# An antibody Fv against a Flavobacteriales cysteine dioxygenase family protein

An aspartate, set in a loop between a serine and a glutamate, was the most distinctive residue of this site. The target was a cysteine dioxygenase family protein from Flavobacteriales, possibly one domain of it, and the binder was an antibody Fv. All structures and binding effects described here were computed, and none was measured.

Target sequence: MNSINNTSLDIQSIEELVSALKQGDRTTYSEIIHNFYIPIAEFEDYGYWSDEIYTRNCIFENDQFELILLCWNPNQITPIHDHGGEECWVRVIKGEFEEVIYSIDKQEQLREVKTHTAKENEVTYMIDFMGFHTLQNLTDERSMTLHLYAKPIRSCNSYDLHEGKLIHRKLVYTTMSESA

Starting design: VH: QVQLQESGPGLVKPSETLSLTCTVSGGSSDINEYSWGWIRQPPGKGLEWIGSIDDTGETDYNPSLKSRVTISVDTSKNQFSLKMNSMTAADTAVYYCARKDEPGKKPKPRKQPSIFQYWGQGTLVTVSS VL: QSALTQPPSVSGAPGQRVAISCTGSSALRRIGGSAHWYQQLPRTAPKLLIYGRDKRPSGVPDRFSGSQSGTSASLVITGLQPEDEADYFCQSYIVLLNLRVFGTGTKVTVL

This is the structural model for those sequences.
């Protein structure tokens, strides 16, 4: 283990995490997102909770990446969606999440392909060729996930069960940090 | 206290357009700072969400009604409106306007809460020849 | 019809406990959002009763409580009073359907 063990990265604050990502690239993002020790309380300072849907809270963005905190009241779920063509790493900051992966056949019928449970501190890698998916907070508590996109995304496709078809959707931040 | 009052015709002929207005007044009533919705209730039946408009002017409609509904804001009169085309007898209902927010919540992010905290008294619209 | 189903009616004597369920349709894995509850007294507009699964607005008596798990939410009224005779509606945002929906409604009768 050269530079990827827990103590060798020495990331203990969100400021240090953002600094490490600014100095990194696609080849180092996975190591960085796996190997930090930031108190949950520091993430809560970026958090906002809605009773309608999960929230997207931008910690930092530039031309190379975006770092977003998602905040989830109990049972909140994403649409069935892709990731706008970009690589994403998702770390569970607090709580436990169910990921369901779907495929769409030539009759535009949706099929559930796989289910995965992501536990606290687990990191999940996501890219569009792996299919469409949902994430859902499985707990009866407020939960958080940290999302690193290797390029900022501004849109994605989602499958609307009511209309039985894909819909292109604009992505906006719920909140945005003024510092970082 | 925010107050909402529906106004418009109580009788509409089949195939014509319903036009309703909600006038917003009282404290915390600036129409550009909140999200607003229209809900209807056929006599003796349940509540049906028609659509909503947020503080940026973006609308969201019940998919079953979307093709014939328009919601808009008139900031100079502190009003928002519902237009519904091609009315039929099945559209006979009490129509309510409401403000969407959550008790005590600040700030007001773009993806607004789904709850209807303050309601107008409702106005009966009958669709008949 | 509605993605959220409630029993058409429940009844209880004064002082008793009644519970009202709000259940997502079989097409849903979970409701997906927080359930909210409205009380509609006869010939009046609905009034917000419970929001965010279990929170009471100021002025709502503590004999009203809400809970939610999986595809179901519940409103409980303890110490039932004659003035609680009304229609009760749950409401949520169903993300997988992109739909804001009210439940089918429940009439509470006080015996």
């Amino acid at each position: 283990m050269n530079s990827i063990n827990n103590t060798s990265l020495d990331i203990q604050s969100i400021e240090e995490l953002v600094s490490a990502l600014k100095q990194g690239d696609r080849t180092t993002y996975s190591e960085i997102i796996h190997n930090f020790y930031i108190p949950i309380a520091e993430f809560e300072d970026y958090g906002y909770w809605s009773d309608e849907i999960y929230t997207r809270n931008c910690i930092f963005e530039n031309d190379q990446f975006e770092l977003i905190l998602l905040c989830w009241n109990p049972n909140q779920i994403t649409p069935i969606h892709d990731h706008g063509g970009e690589e994403c790493w998702v770390r569970v900051i607090k709580g436990e999440f169910e990921e369901v992966i779907y495929s769409i056949d030539k009759q535009e019928q949706l099929r559930e392909v796989k289910t995965h449970t992501a536990k606290e501190n687990e990191v999940t890698y996501m890219i569009d060729f792996m299919g469409f998916h949902t994430l859902q907070n499985l707990t009866d508590e407020r939960s958080m996930t940290l999302h690193l996109y290797a390029k900022p995304i501004r849109s994605c496709n989602s499958y609307d069960l009511h209309e039985g078809k894909l819909i292109h959707r604009k992505l906006v931040y719920t909140t945005m940090s003024e510092s970082a | 206290q925010v107050q909402l009052q529906e106004s418009g015709p109580g009788l509409v002929k089949p195939s014509e357009t319903l036009s309703l207005t909600c006038t917003v007044s009282g404290g915390s009533s600036d129409i550009n700072e909140y999200s607003w919705g229209w809900i209807r209730q056929p006599p003796g039946k349940g509540l049906e969400w028609i659509g909503s408009i947020d503080d940026t002017g973006e609308t969201d409609y019940n998919p079953s009604l979307k093709s014939r509904v328009t919601i808009s804001v008139d900031t100079s009169k502190n009003q928002f409106s519902l237009k519904m085309n091609s009315m039929t007898a099945a559209d006979t209902a009490v129509y309510y306007c409401a403000r969407k927010d959550e008790p005590g919540k600040k700030p007001k992010p773009r993806k607004q809460p789904s709850i209807f905290q303050y309601w107008g008294q409702g106005t009966l619209v009958t669709v008949s020849s | 019809q509605s993605a959220l189903t409630q029993p058409p009616s429940v009844s209880g004597a004064p002082g008793q406990r009644v519970a009202i369920s709000c259940t997502g349709s079989s097409a849903l894995r979970r409701i997906g959002g927080s359930a909210h509850w409205y009380q509609q007294l006869p010939r009046t507009a609905p009034k917000l009763l419970i929001y965010g699964r279990d929170k009471r607005p100021s002025g709502v008596p503590d004999r009203f409580s809400g809970s939610q798990s999986g595809t179901s939410a519940s409103l409980v009224i303890t110490g039932l009073q004659p003035e609680d005779e009304a229609d009760y509606f749950c409401q949520s945002y169903i993300v997988l359907l992109n739909l804001r929906v009210f439940g089918t409604g429940t009439k509470v009768t006080v015996l």

Numbering runs sequentially along each chain rather than following an antibody scheme. Binder residues carry HC or LC for the heavy or light chain, and residues without that label belong to the target.

The aspartate was D51. In the starting model, CDR-H3 and the light chain met its loop, from Y48 to I53, while CDR-L3 also lay against I77, P79, I80 and L161. Each variant was built from, and compared with, the best design so far, called the working design.

## CDR-H3 and CDR-L2 along the D51 loop

HC P107K left the prediction essentially unchanged. The CDR-H3 proline had made no lasting contact, whereas the lysine lay against Y48 and T175. Its long aliphatic stem can cover an aromatic ring, but that brought no evident benefit here, and the starting design stayed.

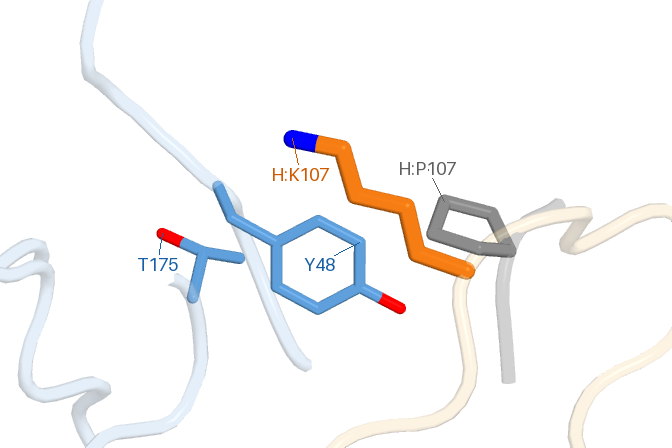
HC P107K beside target Y48 and T175, with the old side chain gray, the new one orange and target residues blue. Only one of the repeated predictions is pictured each time, with dashes for its possible hydrogen bonds; a bond that most other predictions lack is treated as absent in the text.

HC K111R/Q117A also had a neutral predicted effect. In CDR-H3, HC K111 had only grazed S50, and the arginine instead packed against Y48 and hydrogen bonded to it. HC 117 made no steady contact as either residue. Neither mutation was kept.

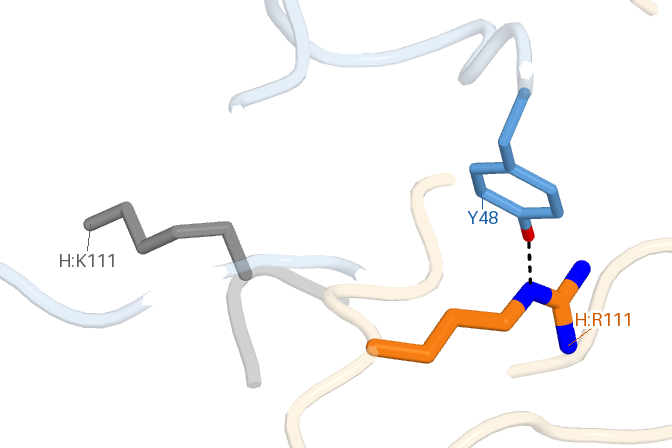
HC K111R near target Y48, with the old binder laid onto the new pose.

LC G52F was probably inferior by the score. The CDR-L2 glycine had scarcely reached D51, and the phenylalanine pressed against it, while LC S34 lost its own packing there. A nonpolar ring is a poor partner for a carboxylate, which may have outweighed the easing of a like-charge approach between HC E102 and D51. The glycine stayed.

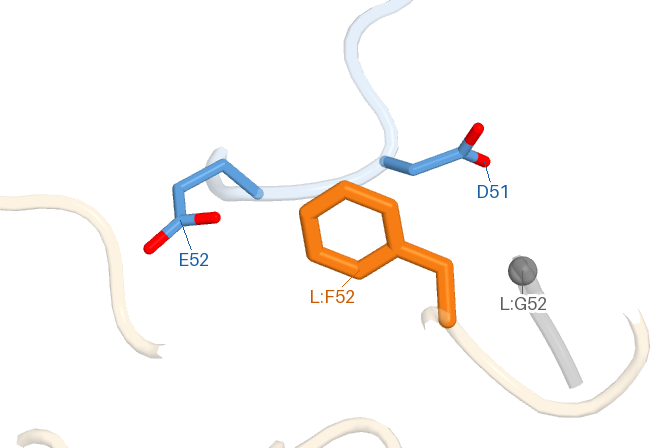
LC G52F next to target D51 and E52.

HC P113Y/S114G was predicted to stabilize the complex. The CDR-H3 proline had just brushed E52, whereas the tyrosine rested on I53 and T174. The glycine gave up the serine's packing and backbone hydrogen bond with E52. Elsewhere, HC E58 paired with K170 and LC L96 reached P79, while CDR-L1 lost contacts with E98, N75 and D51. Added aromatic packing or a more flexible backbone could have helped, but the two were not separated. Both mutations entered the working design.

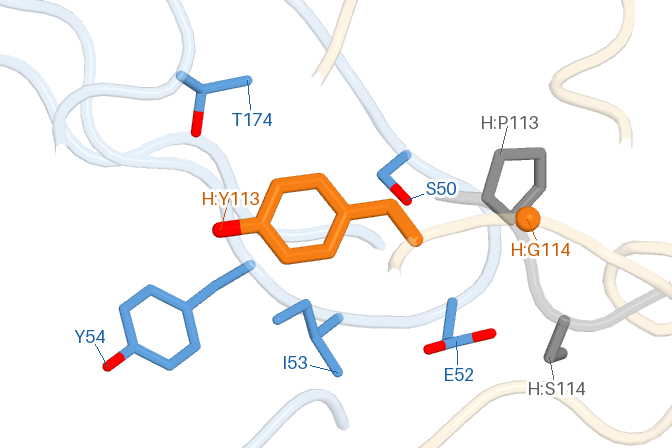
HC P113Y/S114G with target S50, E52, I53, Y54 and T174.

## The light-chain loops and the middle of CDR-H3

LC G52T/L97H was expected to be a much weaker binder. LC G52 had sat at the edge of D51, and LC L97 of CDR-L3 had packed against L161 and H162. The variant could not be placed reliably on the target, so its contacts were unknown. Crowding near D51 and a more polar side chain beside L161 were both possible causes. It was dropped.

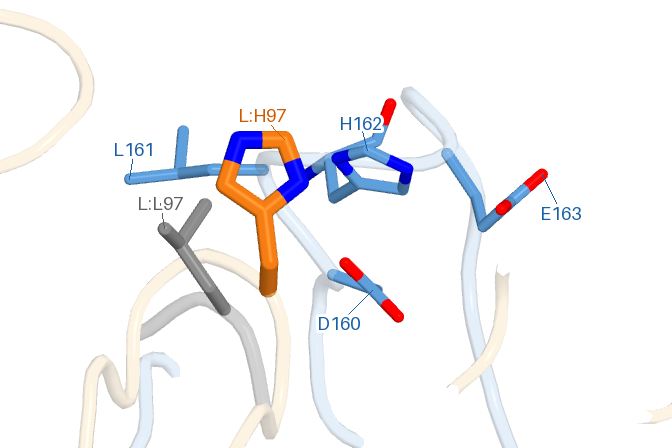
LC L97H near target L161 and H162, with the variant laid onto the earlier design's pose.

For LC R29H/L96I/R100N, the predicted effect was strongly negative, and again no trustworthy pose emerged. The arginines, in CDR-L1 and CDR-L3, had formed salt bridges with E112 and E52, respectively. LC L96 had packed against P79, I80 and L161, with a backbone hydrogen bond to L161. Losing both charges while moving the leucine's branch point may have disturbed several anchors at once. None of the three was retained.

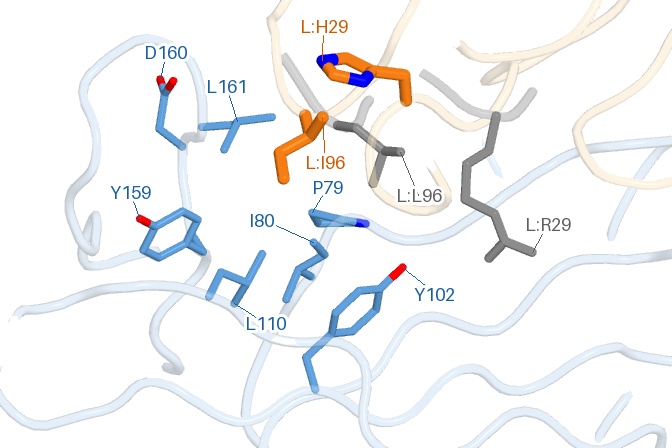
LC L96I and LC R29H, with target residues including P79, I80 and L161.

HC K111R, now alone and in the HC P113Y/S114G background, was superior by the score. Neither lysine nor arginine held a steady target contact, so nothing at the site itself explained the gain. HC K66 in the framework acquired a salt bridge with E163, and HC Y113 packed against E52, suggesting a small shift in how the Fv sat. The arginine was carried forward.

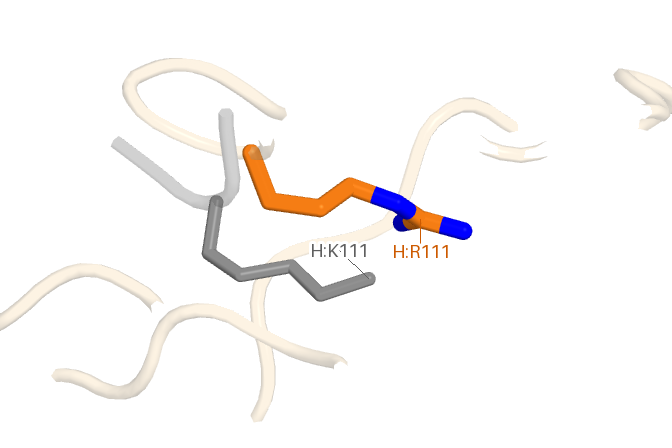
HC K111R, with no target residue close enough to be drawn.

## The charges around D51

LC K55N was predicted to destabilize the complex. The CDR-L2 lysine had paired with D51, although it also lay near the positive R142, and the shorter, neutral asparagine engaged neither. HC K105 picked up a salt bridge to D51, but HC G114 lost a backbone hydrogen bond to E52. The lysine's attraction to D51 apparently mattered more than its repulsion from R142, and it stayed.

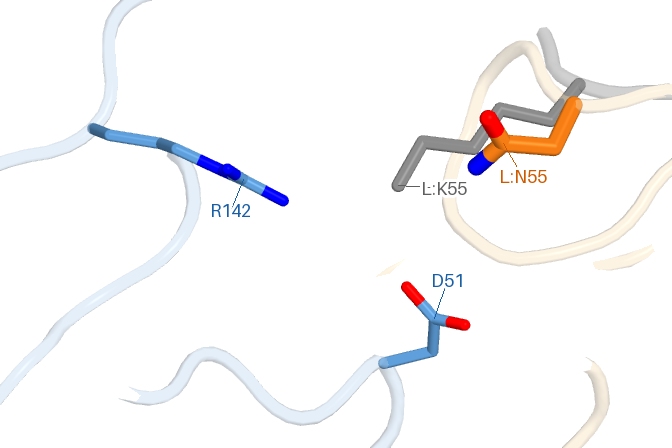
LC K55N with target D51 and R142.

The predicted effect of HC E102D with LC R53M was negative. In CDR-H3, the glutamate had packed against S50 and hydrogen bonded to it. The shorter aspartate bonded to Y48 instead and remained close to the like charge of D51. In CDR-L2, methionine preserved the arginine's packing on P74 but could not replace its salt bridge with D140. Hydrogen bonds to W49 and E52 also disappeared. Either lost reach or lost charge could have been responsible, and both mutations were discarded.

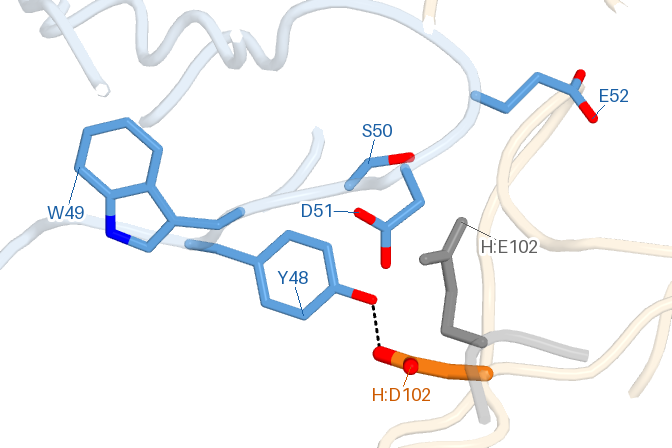
HC E102D along target Y48, W49, S50, D51 and E52.

## The nonpolar patch and the CDR-H3 loop

LC L96N was far inferior by the score. The leucine had covered I77, P79, I80 and L161. Asparagine still touched I80 and L161, kept the backbone hydrogen bond to L161 and added a bond to the I80 backbone. However, it let go of I77 and P79, and neighboring LC V95 also left I77. This single mutation suggested that an extra hydrogen bond could not repay the loss of nonpolar coverage. Leucine was retained.

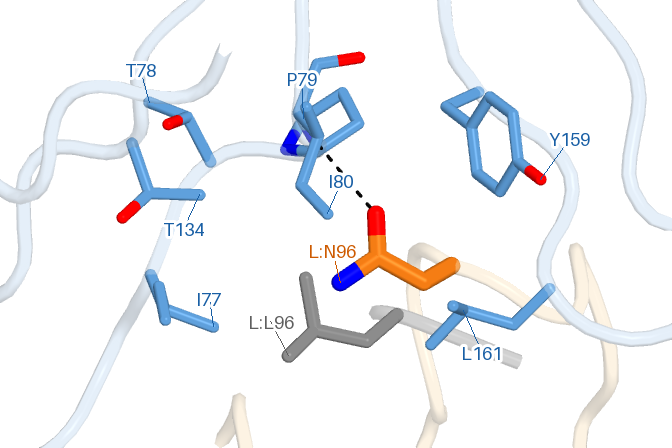
LC L96N among target I77, P79, I80 and L161.

HC P107K/Y113P with LC I31F was expected to be a stronger binder. The lysine again lay against Y48 and T175, where proline had made no steady contact. Restoring proline at HC 113 exchanged packing on E52 and I53 for packing on S50. LC 31, in CDR-L1, had no lasting target contact before or after. Meanwhile, HC E102 hydrogen bonded to Y48, HC K105 paired with D51 and HC R111 reached V172. CDR-H3 seemed to have settled better as a whole, although no single mutation could be credited. All three joined the working design.

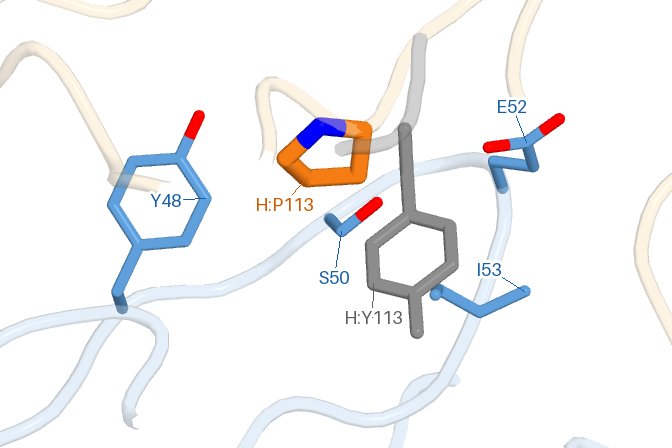
HC Y113P beside target Y48, S50, E52 and I53.

HC D60A/P113T with LC L96Y was predicted to destabilize the complex greatly. HC 60, in CDR-H2, had no steady contact either way, and the threonine touched I53 rather than S50. The tyrosine held I77, I80 and L161, with a backbone hydrogen bond to L161, but missed P79. HC K107 lost T175, and HC R110 lost its backbone bond with T174. A ring may have fitted the patch less well than leucine, though the shifts in CDR-H3 could also have been costly. The working design stood.

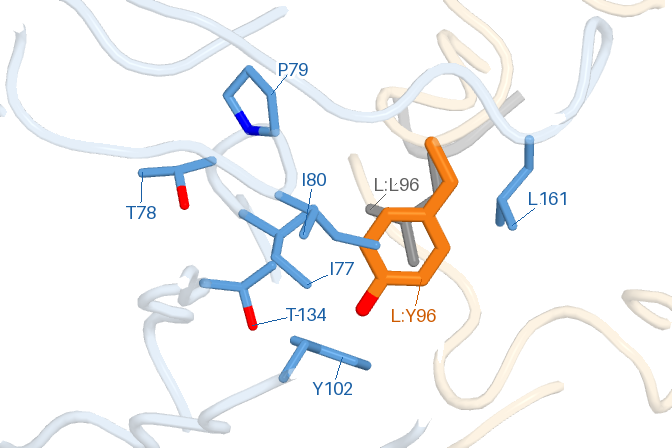
LC L96Y against target I77, P79, I80 and L161.

## Y48, E52 and the target's C-terminal segment

HC P109N with LC R53F/N98E had a large negative predicted effect. The CDR-H3 proline had rested on Y48, whereas asparagine only skimmed T174. Phenylalanine at LC 53, like methionine before it, kept P74 but lost the D140 salt bridge. LC 98, in CDR-L3, went from marginal contact with R169 to a salt bridge. That gain apparently could not offset the losses, which included the pairing of HC K66 with E163 and of HC K100 with E52. The variant was set aside.

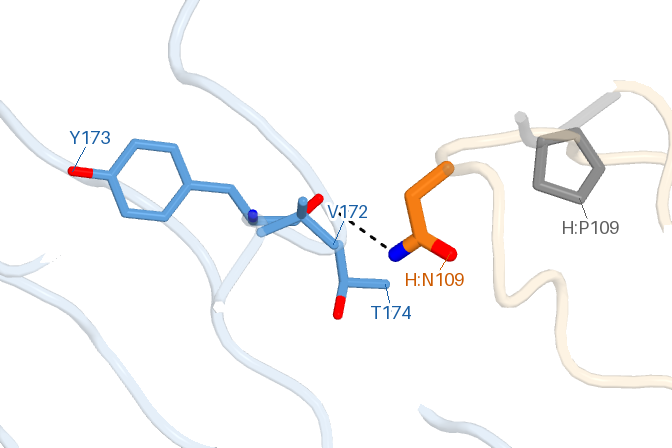
HC P109N near target V172, Y173 and T174, with the old binder laid onto the new pose.

HC D60S/K100T with LC Y93F was expected to bind more weakly. HC 60 again made no steady contact. Threonine removed the CDR-H3 salt bridge to E52, and phenylalanine in CDR-L3 kept the tyrosine's contact with I53 but not with E52. HC Q112 gained hydrogen bonds to S50 and T174, while HC K105 lost D51 and HC K107 lost Y48. Poorer engagement of the acidic loop was a plausible cause, and nothing was carried forward.

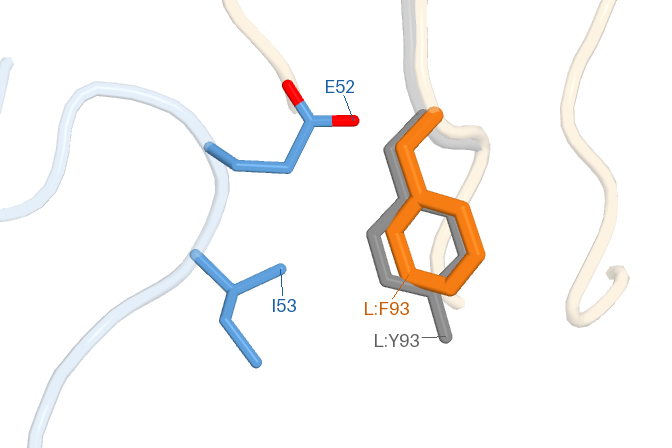
LC Y93F beside target E52 and I53.

HC P109Y with LC G33S was inferior by the score, and by a wide margin. The tyrosine kept the proline's contact with Y48 and added T175. The CDR-L1 glycine had lightly touched P74, N75 and Q76, whereas serine packed against E52 and bonded to its backbone. Yet the E52 salt bridge of HC K100, the D51 salt bridge of HC K105 and the Y48 hydrogen bond of HC E102 all vanished. The larger side chains may have displaced CDR-H3, and neither was kept.

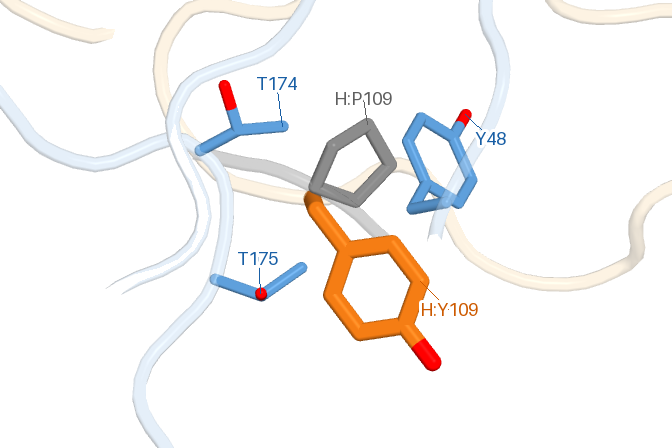
HC P109Y with target Y48, T174 and T175.

For HC R110Y with LC F31H, the predicted effect was negative. The CDR-H3 tyrosine preserved the backbone hydrogen bond with T174 but packed against M176, where arginine had packed against V172. LC 31 still had no steady contact. LC R30 gained a salt bridge with E112, while HC E102 lost its bond to Y48, HC K107 left that ring and HC K105 lost D51. The cost seemed to lie in these indirect losses, and the working design was unchanged.

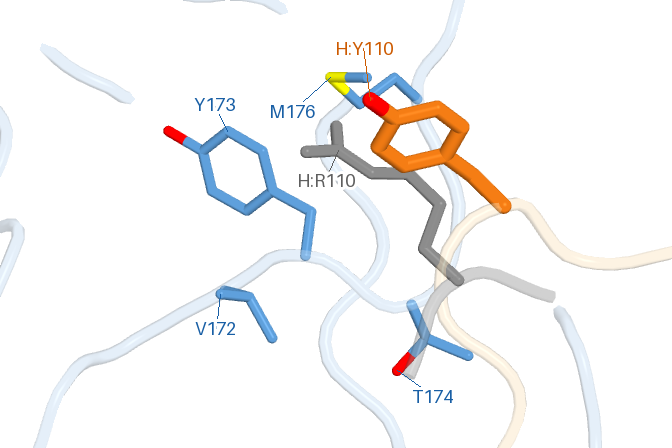
HC R110Y alongside target V172, Y173, T174 and M176.

## The interface as a whole

The best design carried HC P107K/K111R/S114G and LC I31F, with HC 113 back at its original proline. It was expected to be a far stronger binder than the start, and its interface was modelled with confidence.

Final design: VH: QVQLQESGPGLVKPSETLSLTCTVSGGSSDINEYSWGWIRQPPGKGLEWIGSIDDTGETDYNPSLKSRVTISVDTSKNQFSLKMNSMTAADTAVYYCARKDEPGKKKKPRRQPGIFQYWGQGTLVTVSS VL: QSALTQPPSVSGAPGQRVAISCTGSSALRRFGGSAHWYQQLPRTAPKLLIYGRDKRPSGVPDRFSGSQSGTSASLVITGLQPEDEADYFCQSYIVLLNLRVFGTGTKVTVL

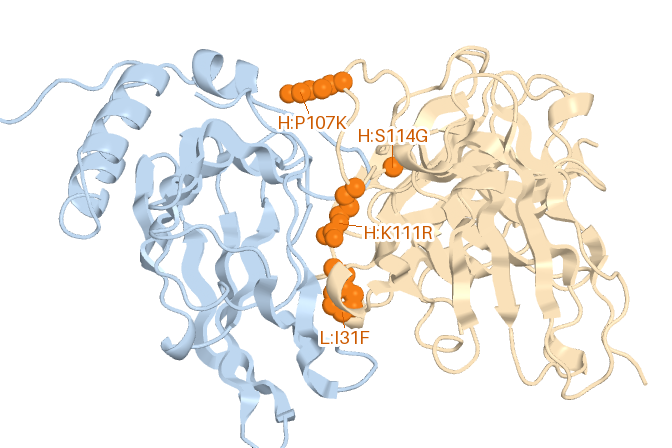
The whole final complex, with the target pale blue, the binder pale orange and side chains that differ from the start as orange spheres.

The predictions favored positive charge around the acidic loop, with LC K55 and HC K105 facing D51, and HC K100 and LC R100 facing E52. They also favored a nonpolar side chain, with leucine the best of those tried, at LC 96 over I77, P79, I80 and L161. These two positions, LC 55 and LC 96, had the clearest support from single mutations.

In the best model, CDR-H3 covered Y48 with HC E102, K105, K107 and P109, and arginines at HC 110 and HC 111 lay along V172. Arginine at LC 53 both packed on P74 and paired with D140. Apart from HC R111, support for these choices came from combined mutations and modelled contacts.

The predictions argued against an amide at LC 96, loss of the lysine at LC 55 and, less certainly, replacing the glycine at LC 52. New local contacts were not favored when they came at the expense of the CDR-H3 network around Y48, D51 and E52.